# Minibinder design review: an Ole e 1 family target

A tyrosine on an exposed strand marked the centre of this site on the target, a pollen Ole e 1 allergen and extensin family protein. All structures and binding effects described here were computed, and none was measured.

Target sequence: MAVEGMVYCQSCSQAGSWSLTGARPLPSAKVGISCRDHKHRVGFYKSVKTDNNGYFYCPLEGLDLKKYYEGELVHACRVRLISSPNVECNLLTNINGGIEGSMLRDVNKTSAGEGYKTVIYSAGPLAFHPAYCPPEDHY

Starting minibinder, 81 residues: GDYVNIRPPGSGESPNDEDITGVVRVPDEEVELLETDDAEFMRIFREKLTERYKDDPKKLALIDEVIDDGEYTLVRKYEDN

In the starting model, the binder's third strand paired with the backbone of target Gly43, Tyr45 and Ser47. Its second helix lay against the Tyr45 side chain, and its third helix reached target Lys30 and Lys49. Each step edited the binder, beginning from the best design so far.

Step 1. Tyr72 to Arg replaced a third-strand ring that rested on target Tyr45 and Ser47, at a position whose backbone paired with Ser47. The edit seemed to diminish predicted affinity sharply and was dropped. No reliable pose emerged. A flexible cation may have been a poor substitute for a ring on this lysine-rich face.

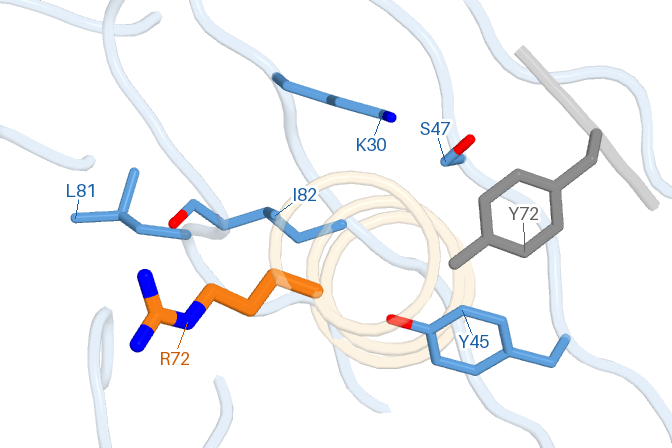
Tyr72 to Arg overlaid on the earlier pose near target Tyr45 and Ser47, with the old side chain gray, the new one orange and target residues blue. These views use one predicted model apiece and draw its polar contacts as dashes; the description keeps to bonds found in a majority of the models.

Step 2. Met42 to Ile, Asp68 to Trp and Leu74 to Asn came together. Helical Met42 and strand residue Leu74 both leaned on target Tyr45, Leu74 also pairing with its backbone, while Asp68 grazed target Lys30. The binder with these edits was predicted to underperform the start by a wide margin. Its placement was uncertain. Poorer hydrophobic cover for target Tyr45 was a plausible cause, though no edit was isolated.

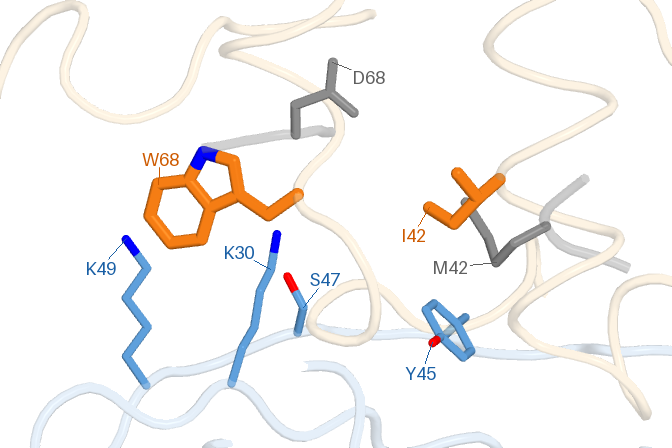
Asp68 to Trp and Met42 to Ile overlaid on the earlier pose, with target Lys30 and Tyr45.

Step 3. Val66 to Glu changed a third-helix residue that brushed target Lys30. Arg76 to Tyr changed a strand residue that paired with target Gly43, hydrogen-bonded to the Val42 backbone and sat near the like-charged Arg41. Versus the start, the pair bound worse in the prediction. Removing the charge conflict was evidently not enough, and without a dependable pose the cause stayed open.

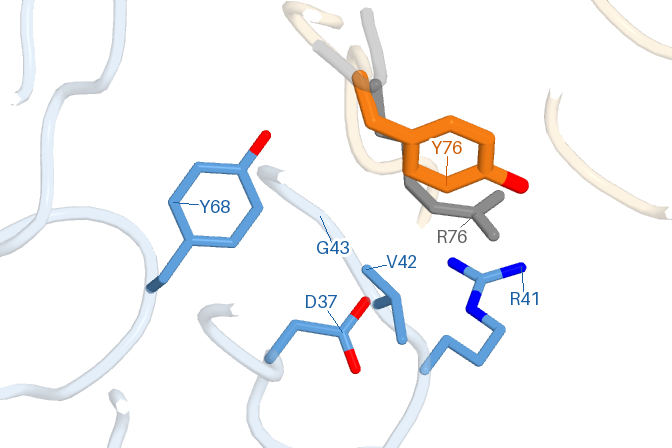
Arg76 to Tyr beside target Arg41, Val42 and Gly43.

Step 4. Asp68 to Glu, Glu71 to Leu and Tyr72 to Ser altered the approach to the third strand. Loop residue Glu71 had touched target Ser47 and Val48 and hydrogen-bonded to the Lys49 backbone. The variant's complex was modelled to bind less tightly than the starting one. No pose was trustworthy, but losing both that hydrogen bond and the Tyr72 ring could have loosened this end.

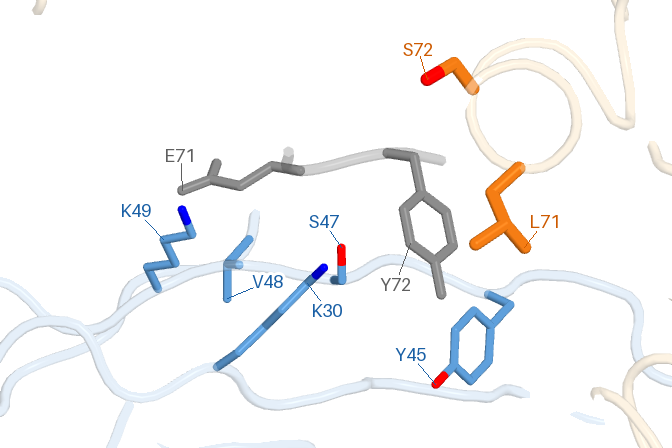
Tyr72 to Ser and Glu71 to Leu overlaid on the earlier pose, with target Ser47, Val48 and Lys49.

Step 5. Asp69 to Thr and Glu71 to Pro changed two residues that hydrogen-bonded with target Lys49. The variant showed greatly reduced predicted binding and could not be placed with confidence. Proline restricts the backbone and lacks an amide hydrogen, so it may have distorted the loop. Two acids near a lysine were also lost.

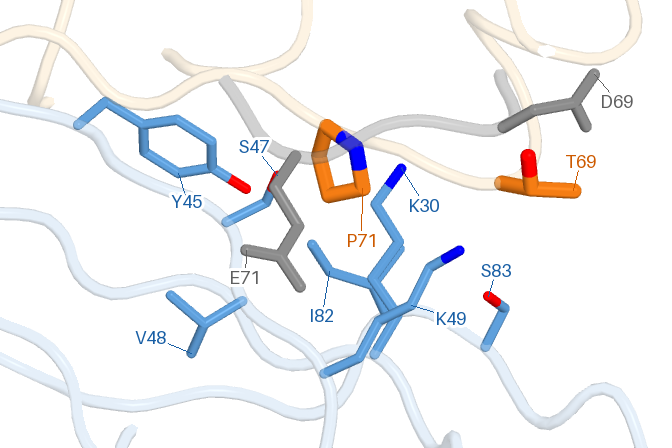
Glu71 to Pro and Asp69 to Thr overlaid on the earlier pose, with target Val48 and Lys49.

Step 6. Leu33 to Met, Leu34 to Tyr and Glu35 to Phe reworked the first helix. Glu35 had rested on target His40, Leu34 had skimmed it, and Leu33 had no lasting contact. The edits seemed to diminish computed affinity, so the start remained the best design so far. The pose was unresolved, but two new rings and one less acid may have suited the basic patch around target Arg36 poorly.

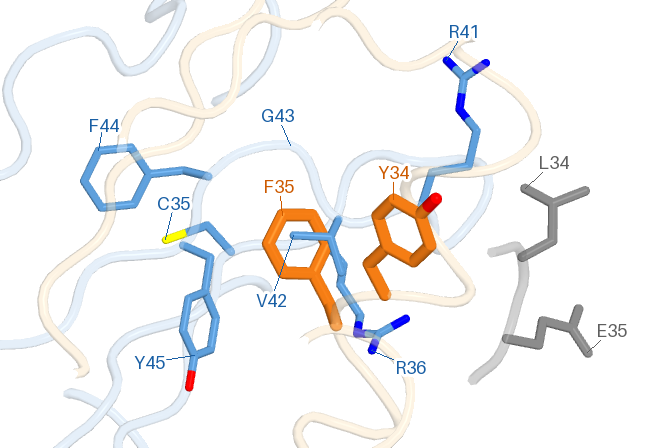
Glu35 to Phe and Leu34 to Tyr overlaid on the earlier pose, with target Arg36, Val42 and Tyr45.

Step 7. Phe41 to Ser removed a second-helix ring from target Val42, and Gly70 to Pro stiffened a loop whose backbone bonded to target Lys30. The binder with both edits was predicted to outbind the start and was carried forward. Ser41 made no persistent contact, and the Pro70 backbone bonded to target Ser47. The pose shifted: binder Glu32 gained a salt bridge to target Arg36 and binder Glu35 a hydrogen bond to target Ser34, while binder Asp38 lost its links to both. The first helix had apparently found a better seat.

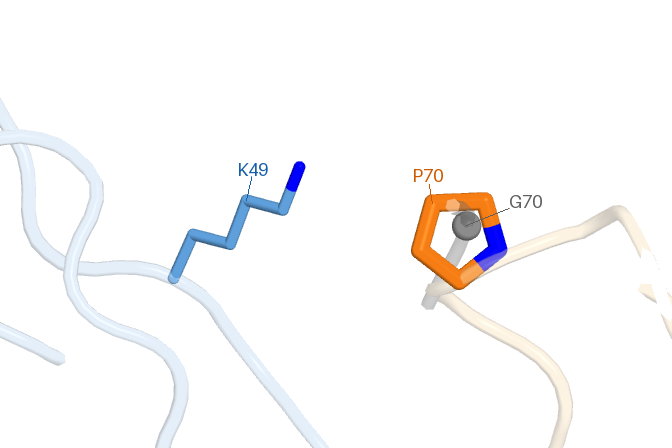
Gly70 to Pro near target Lys49.

Step 8. Pro70 to Gly reverted the loop residue whose backbone bonded to target Ser47. Versus the best design so far, the reversion was computed to bind far better, and it was kept. Gly70 only brushed target Lys30 and Ser47, which suggested a benefit from backbone freedom. The design now differed from the start only by Phe41 to Ser, isolating that edit as favorable, perhaps because the ring had obstructed the shifted pose.

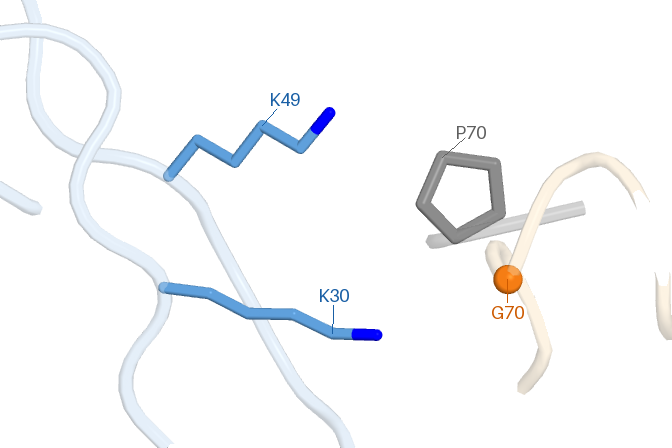
Pro70 to Gly near target Lys30 and Lys49.

Step 9. Arg76 to Ile removed the positive charge beside target Arg41, along with the side chain that bonded to the target's Val42 backbone. The resulting complex was predicted to bind far less tightly than the best design so far. It had no reliable pose. In this background, arginine's contacts seemingly outweighed its charge penalty.

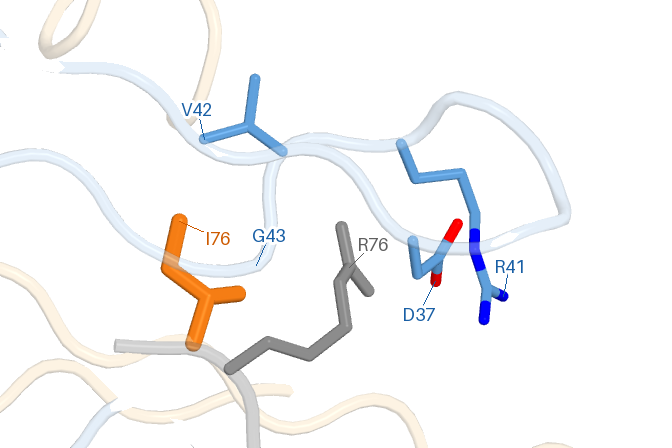
Arg76 to Ile beside target Asp37, Arg41 and Val42.

Step 10. Arg76 to Ile was next combined with Asp2 to Ala and Asp38 to His. First-strand Asp2 had formed a salt bridge with target Arg41, and second-helix Asp38 had no stable partner by now. The variant showed improved predicted binding, and all three edits were kept. In another shifted pose, Ala2 lost contact, while His38 hydrogen-bonded to target Tyr45 and lay against it and Ile82. Ile76 covered target Val42, Gly43 and Phe44 with the strand pairing intact. Binder Leu34 also reached target Tyr45, and binder Glu35 formed a salt bridge with target Arg80. Isoleucine's value thus appeared to depend on its companions, whose separate shares were unknown.

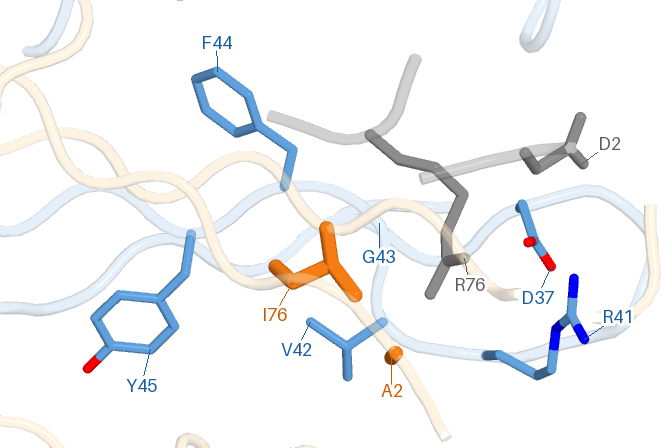
Arg76 to Ile and Asp2 to Ala, with target Arg41, Val42, Gly43 and Phe44.

Step 11. Val31 to Tyr, Glu32 to Asp and Asn81 to Arg were tried together. In the first helix, Val31 had touched target Val42 and Glu32 had paired with target Arg36, while terminal Asn81 had no regular partner. The edits seemed to diminish modelled affinity. None of the new residues held a contact, and binder Leu34 left target Tyr45. Aspartate may have been too short for the bridge, or tyrosine too large for valine's place.

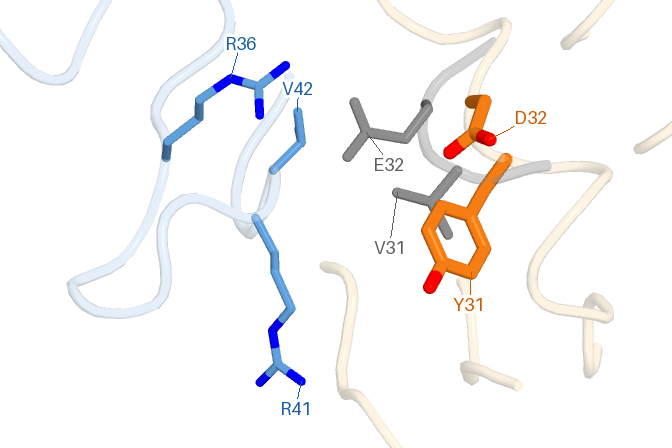
Glu32 to Asp and Val31 to Tyr, with target Arg36 and Val42.

Step 12. Thr73 to Tyr and Tyr78 to Met edited the third strand. Thr73 had rested on target Phe44, and Tyr78 had lain across target Arg41 and Val42, bonding to the latter's backbone. The binder with this pair was expected to underperform the best design so far badly. Tyr73 added contact with target Lys46, but Met78 retained only target Arg41. Losing the ring and hydroxyl at 78 was a likely cost, although bulk at 73 could have contributed.

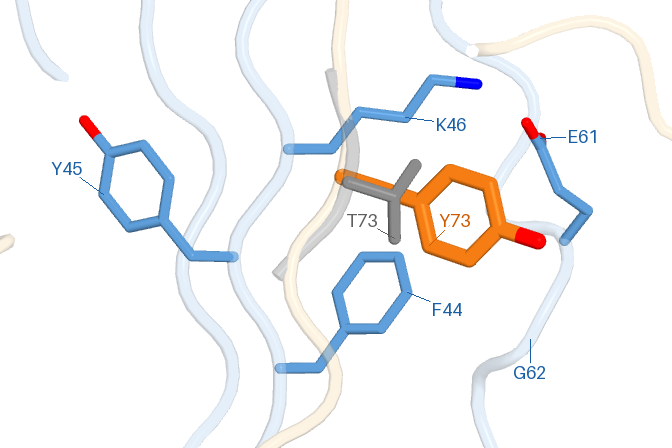
Thr73 to Tyr beside target Phe44, Lys46 and Glu61.

Step 13. Pro15 to Leu changed a loop residue that touched target Gly62. Versus the best design so far, it bound about equally well in the prediction and was not kept. Leu15 found no steady partner, suggesting that the proline contact had been worth little.

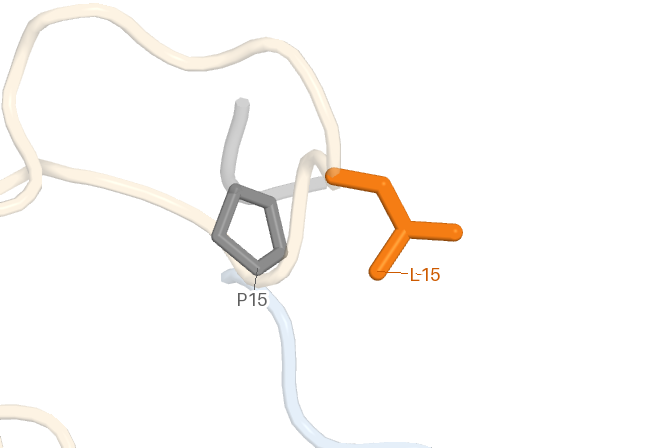
Pro15 to Leu with the old binder overlaid on the new pose and no target residue near enough to draw.

Step 14. Glu32 to Leu and Leu34 to Gln swapped the polarity of the first-helix partners of target Arg36 and Tyr45, respectively. This complex was computed to bind less tightly than the best design so far. Both new side chains merely grazed those residues, and binder Val31 lost target Val42. The helix probably needed its acid facing the arginine and its hydrocarbon facing the ring.

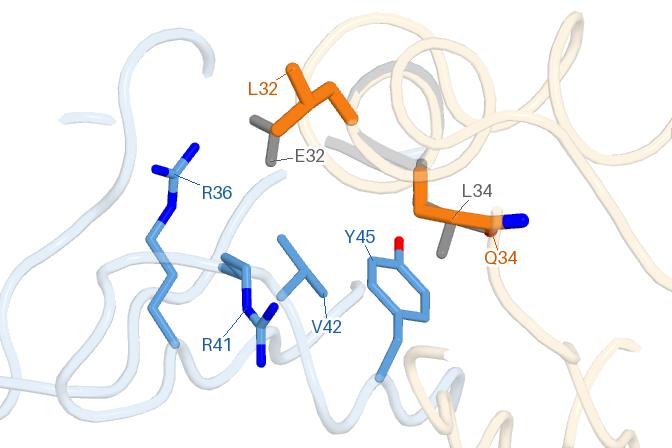
Glu32 to Leu and Leu34 to Gln, with target Arg36 and Tyr45.

Step 15. Glu71 to Ala and Ile76 to Gln changed both ends of the paired strand, where Glu71 had held target Val48 and Lys49 and Ile76 had covered target Val42 through Phe44. The variant showed much reduced binding in the model. It adopted a different pose, with Ala71 unengaged and Gln76 against target Ser17, Trp18, Thr93 and Asn94. Those contacts probably reflected a binder displaced by weakening both ends at once.

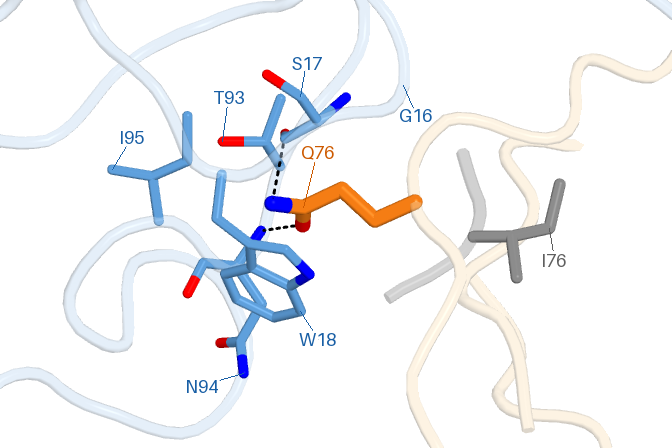
Ile76 to Gln with the old binder overlaid on the new pose, near target Ser17, Trp18 and Asn94.

Step 16. Gly70 to Tyr put a ring on the loop residue whose backbone by now bonded to target Ser47. The edit seemed to diminish predicted affinity. Tyr70 lost that bond and only skimmed target Lys30, Ser47 and Lys49, although binder Tyr72 gained a backbone bond to Ser47. As with proline, the result suggested a turn best made by glycine.

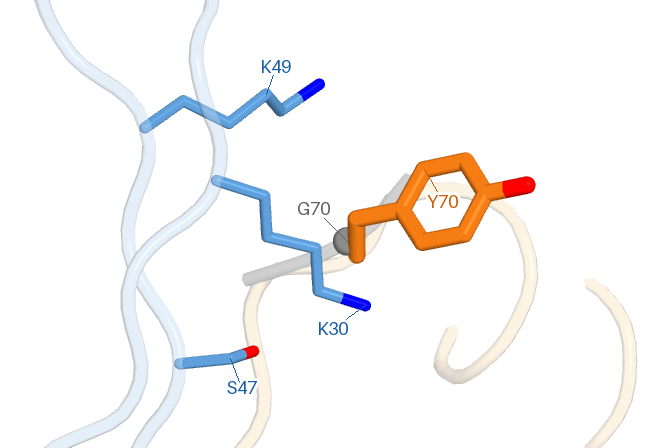
Gly70 to Tyr near target Lys30, Ser47 and Lys49.

Step 17. Pro15 to Leu, at the loop contact with target Gly62, was paired with Thr21 to Ile, at a second-strand position with no regular target contact. The binder with both was predicted to outbind the best design so far and replaced it. Leu15 now lay against target Glu61 and Gly62, and the binder's Gly10 backbone and Thr73 gained hydrogen bonds to Glu61. Ile21 stayed off the interface. Since Leu15 alone had been neutral, Ile21 may have acted indirectly, positioning the loop through packing within the binder.

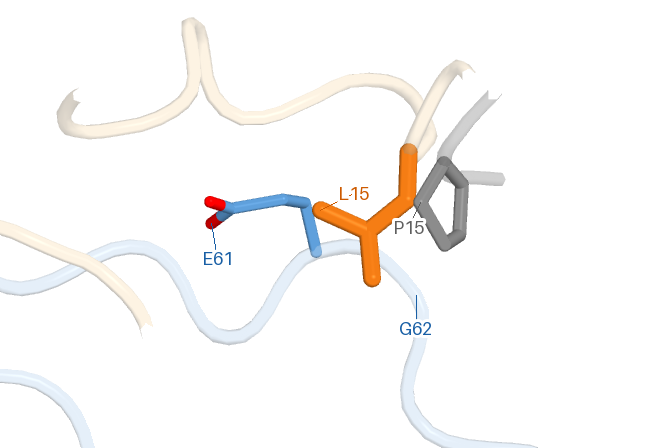
Pro15 to Leu beside target Glu61 and Gly62.

Step 18. Ile76 to Leu and Tyr78 to Gln changed the strand residues covering target Arg41 through Phe44. Versus the best design so far, the pair was modelled to bind worse. Leu76 kept isoleucine's contacts, and Gln78 kept the hydrogen bond to target Val42 but no longer packed against it. Both bonds to target Glu61 also disappeared. A hydrogen bond alone may not have replaced the ring, though leucine's different branching could also have mattered.

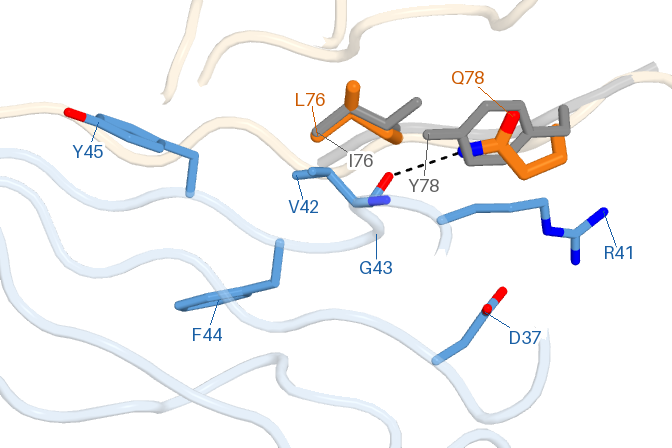
Ile76 to Leu and Tyr78 to Gln, with target Arg41, Val42 and Phe44.

Step 19. Leu15 to Thr and Tyr72 to Ser shrank the loop residue on target Glu61 and Gly62 and the strand residue on target Ser47. The complex was predicted to bind less tightly than the best design so far. Ser72 kept the strand pairing and added hydrogen bonds to target Ser47, but Thr15 disengaged. Binder Gly10 and His38 lost their bonds to target Glu61 and Tyr45, respectively. The added polar contacts apparently did not repay these losses.

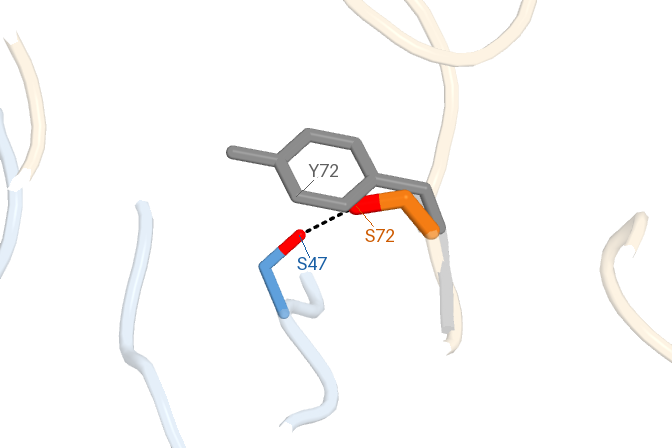
Tyr72 to Ser beside target Ser47.

The best design overall came from step 17 and carried Asp2 to Ala, Pro15 to Leu, Thr21 to Ile, Asp38 to His, Phe41 to Ser and Arg76 to Ile. Its interface was modelled with confidence, and its predicted binding was far better than the start's.

Final sequence: GAYVNIRPPGSGESLNDEDIIGVVRVPDEEVELLETDHAESMRIFREKLTERYKDDPKKLALIDEVIDDGEYTLVIKYEDN

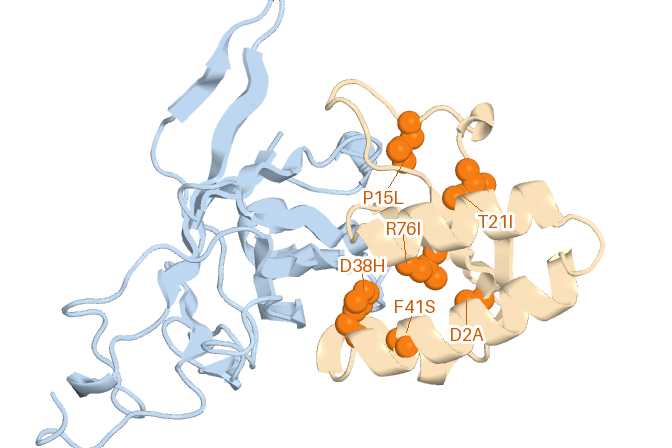
The whole final complex, with the target pale blue, the binder pale orange and side chains that differ from the start as orange spheres.

The predictions favored a binder strand paired with target Gly43, Tyr45 and Ser47, carrying Tyr72, Leu74, Ile76 and Tyr78 for packing and a compact Thr73 between them. Gly70 led into that strand, with acidic Asp69 and Glu71 at target Lys49. Alongside it, the preferred design surrounded target Tyr45 with Leu34 and His38, set Val31 on target Val42, and offered Glu32 and Glu35 to the target's Arg36 and Arg80 patch. Position 41 did better with a small serine than with phenylalanine.

Two choices were favored only in company: Ile76 with Ala2 and His38, and Leu15, at target Glu61 and Gly62, with Ile21. The predictions disfavored proline or tyrosine at binder position 70 and arginine at 72. On the weaker evidence of combined edits, they also argued against removing the rings at 72 and 78, replacing the glutamates at 32, 35 and 71, or putting polar amides at 34, 74 and 76.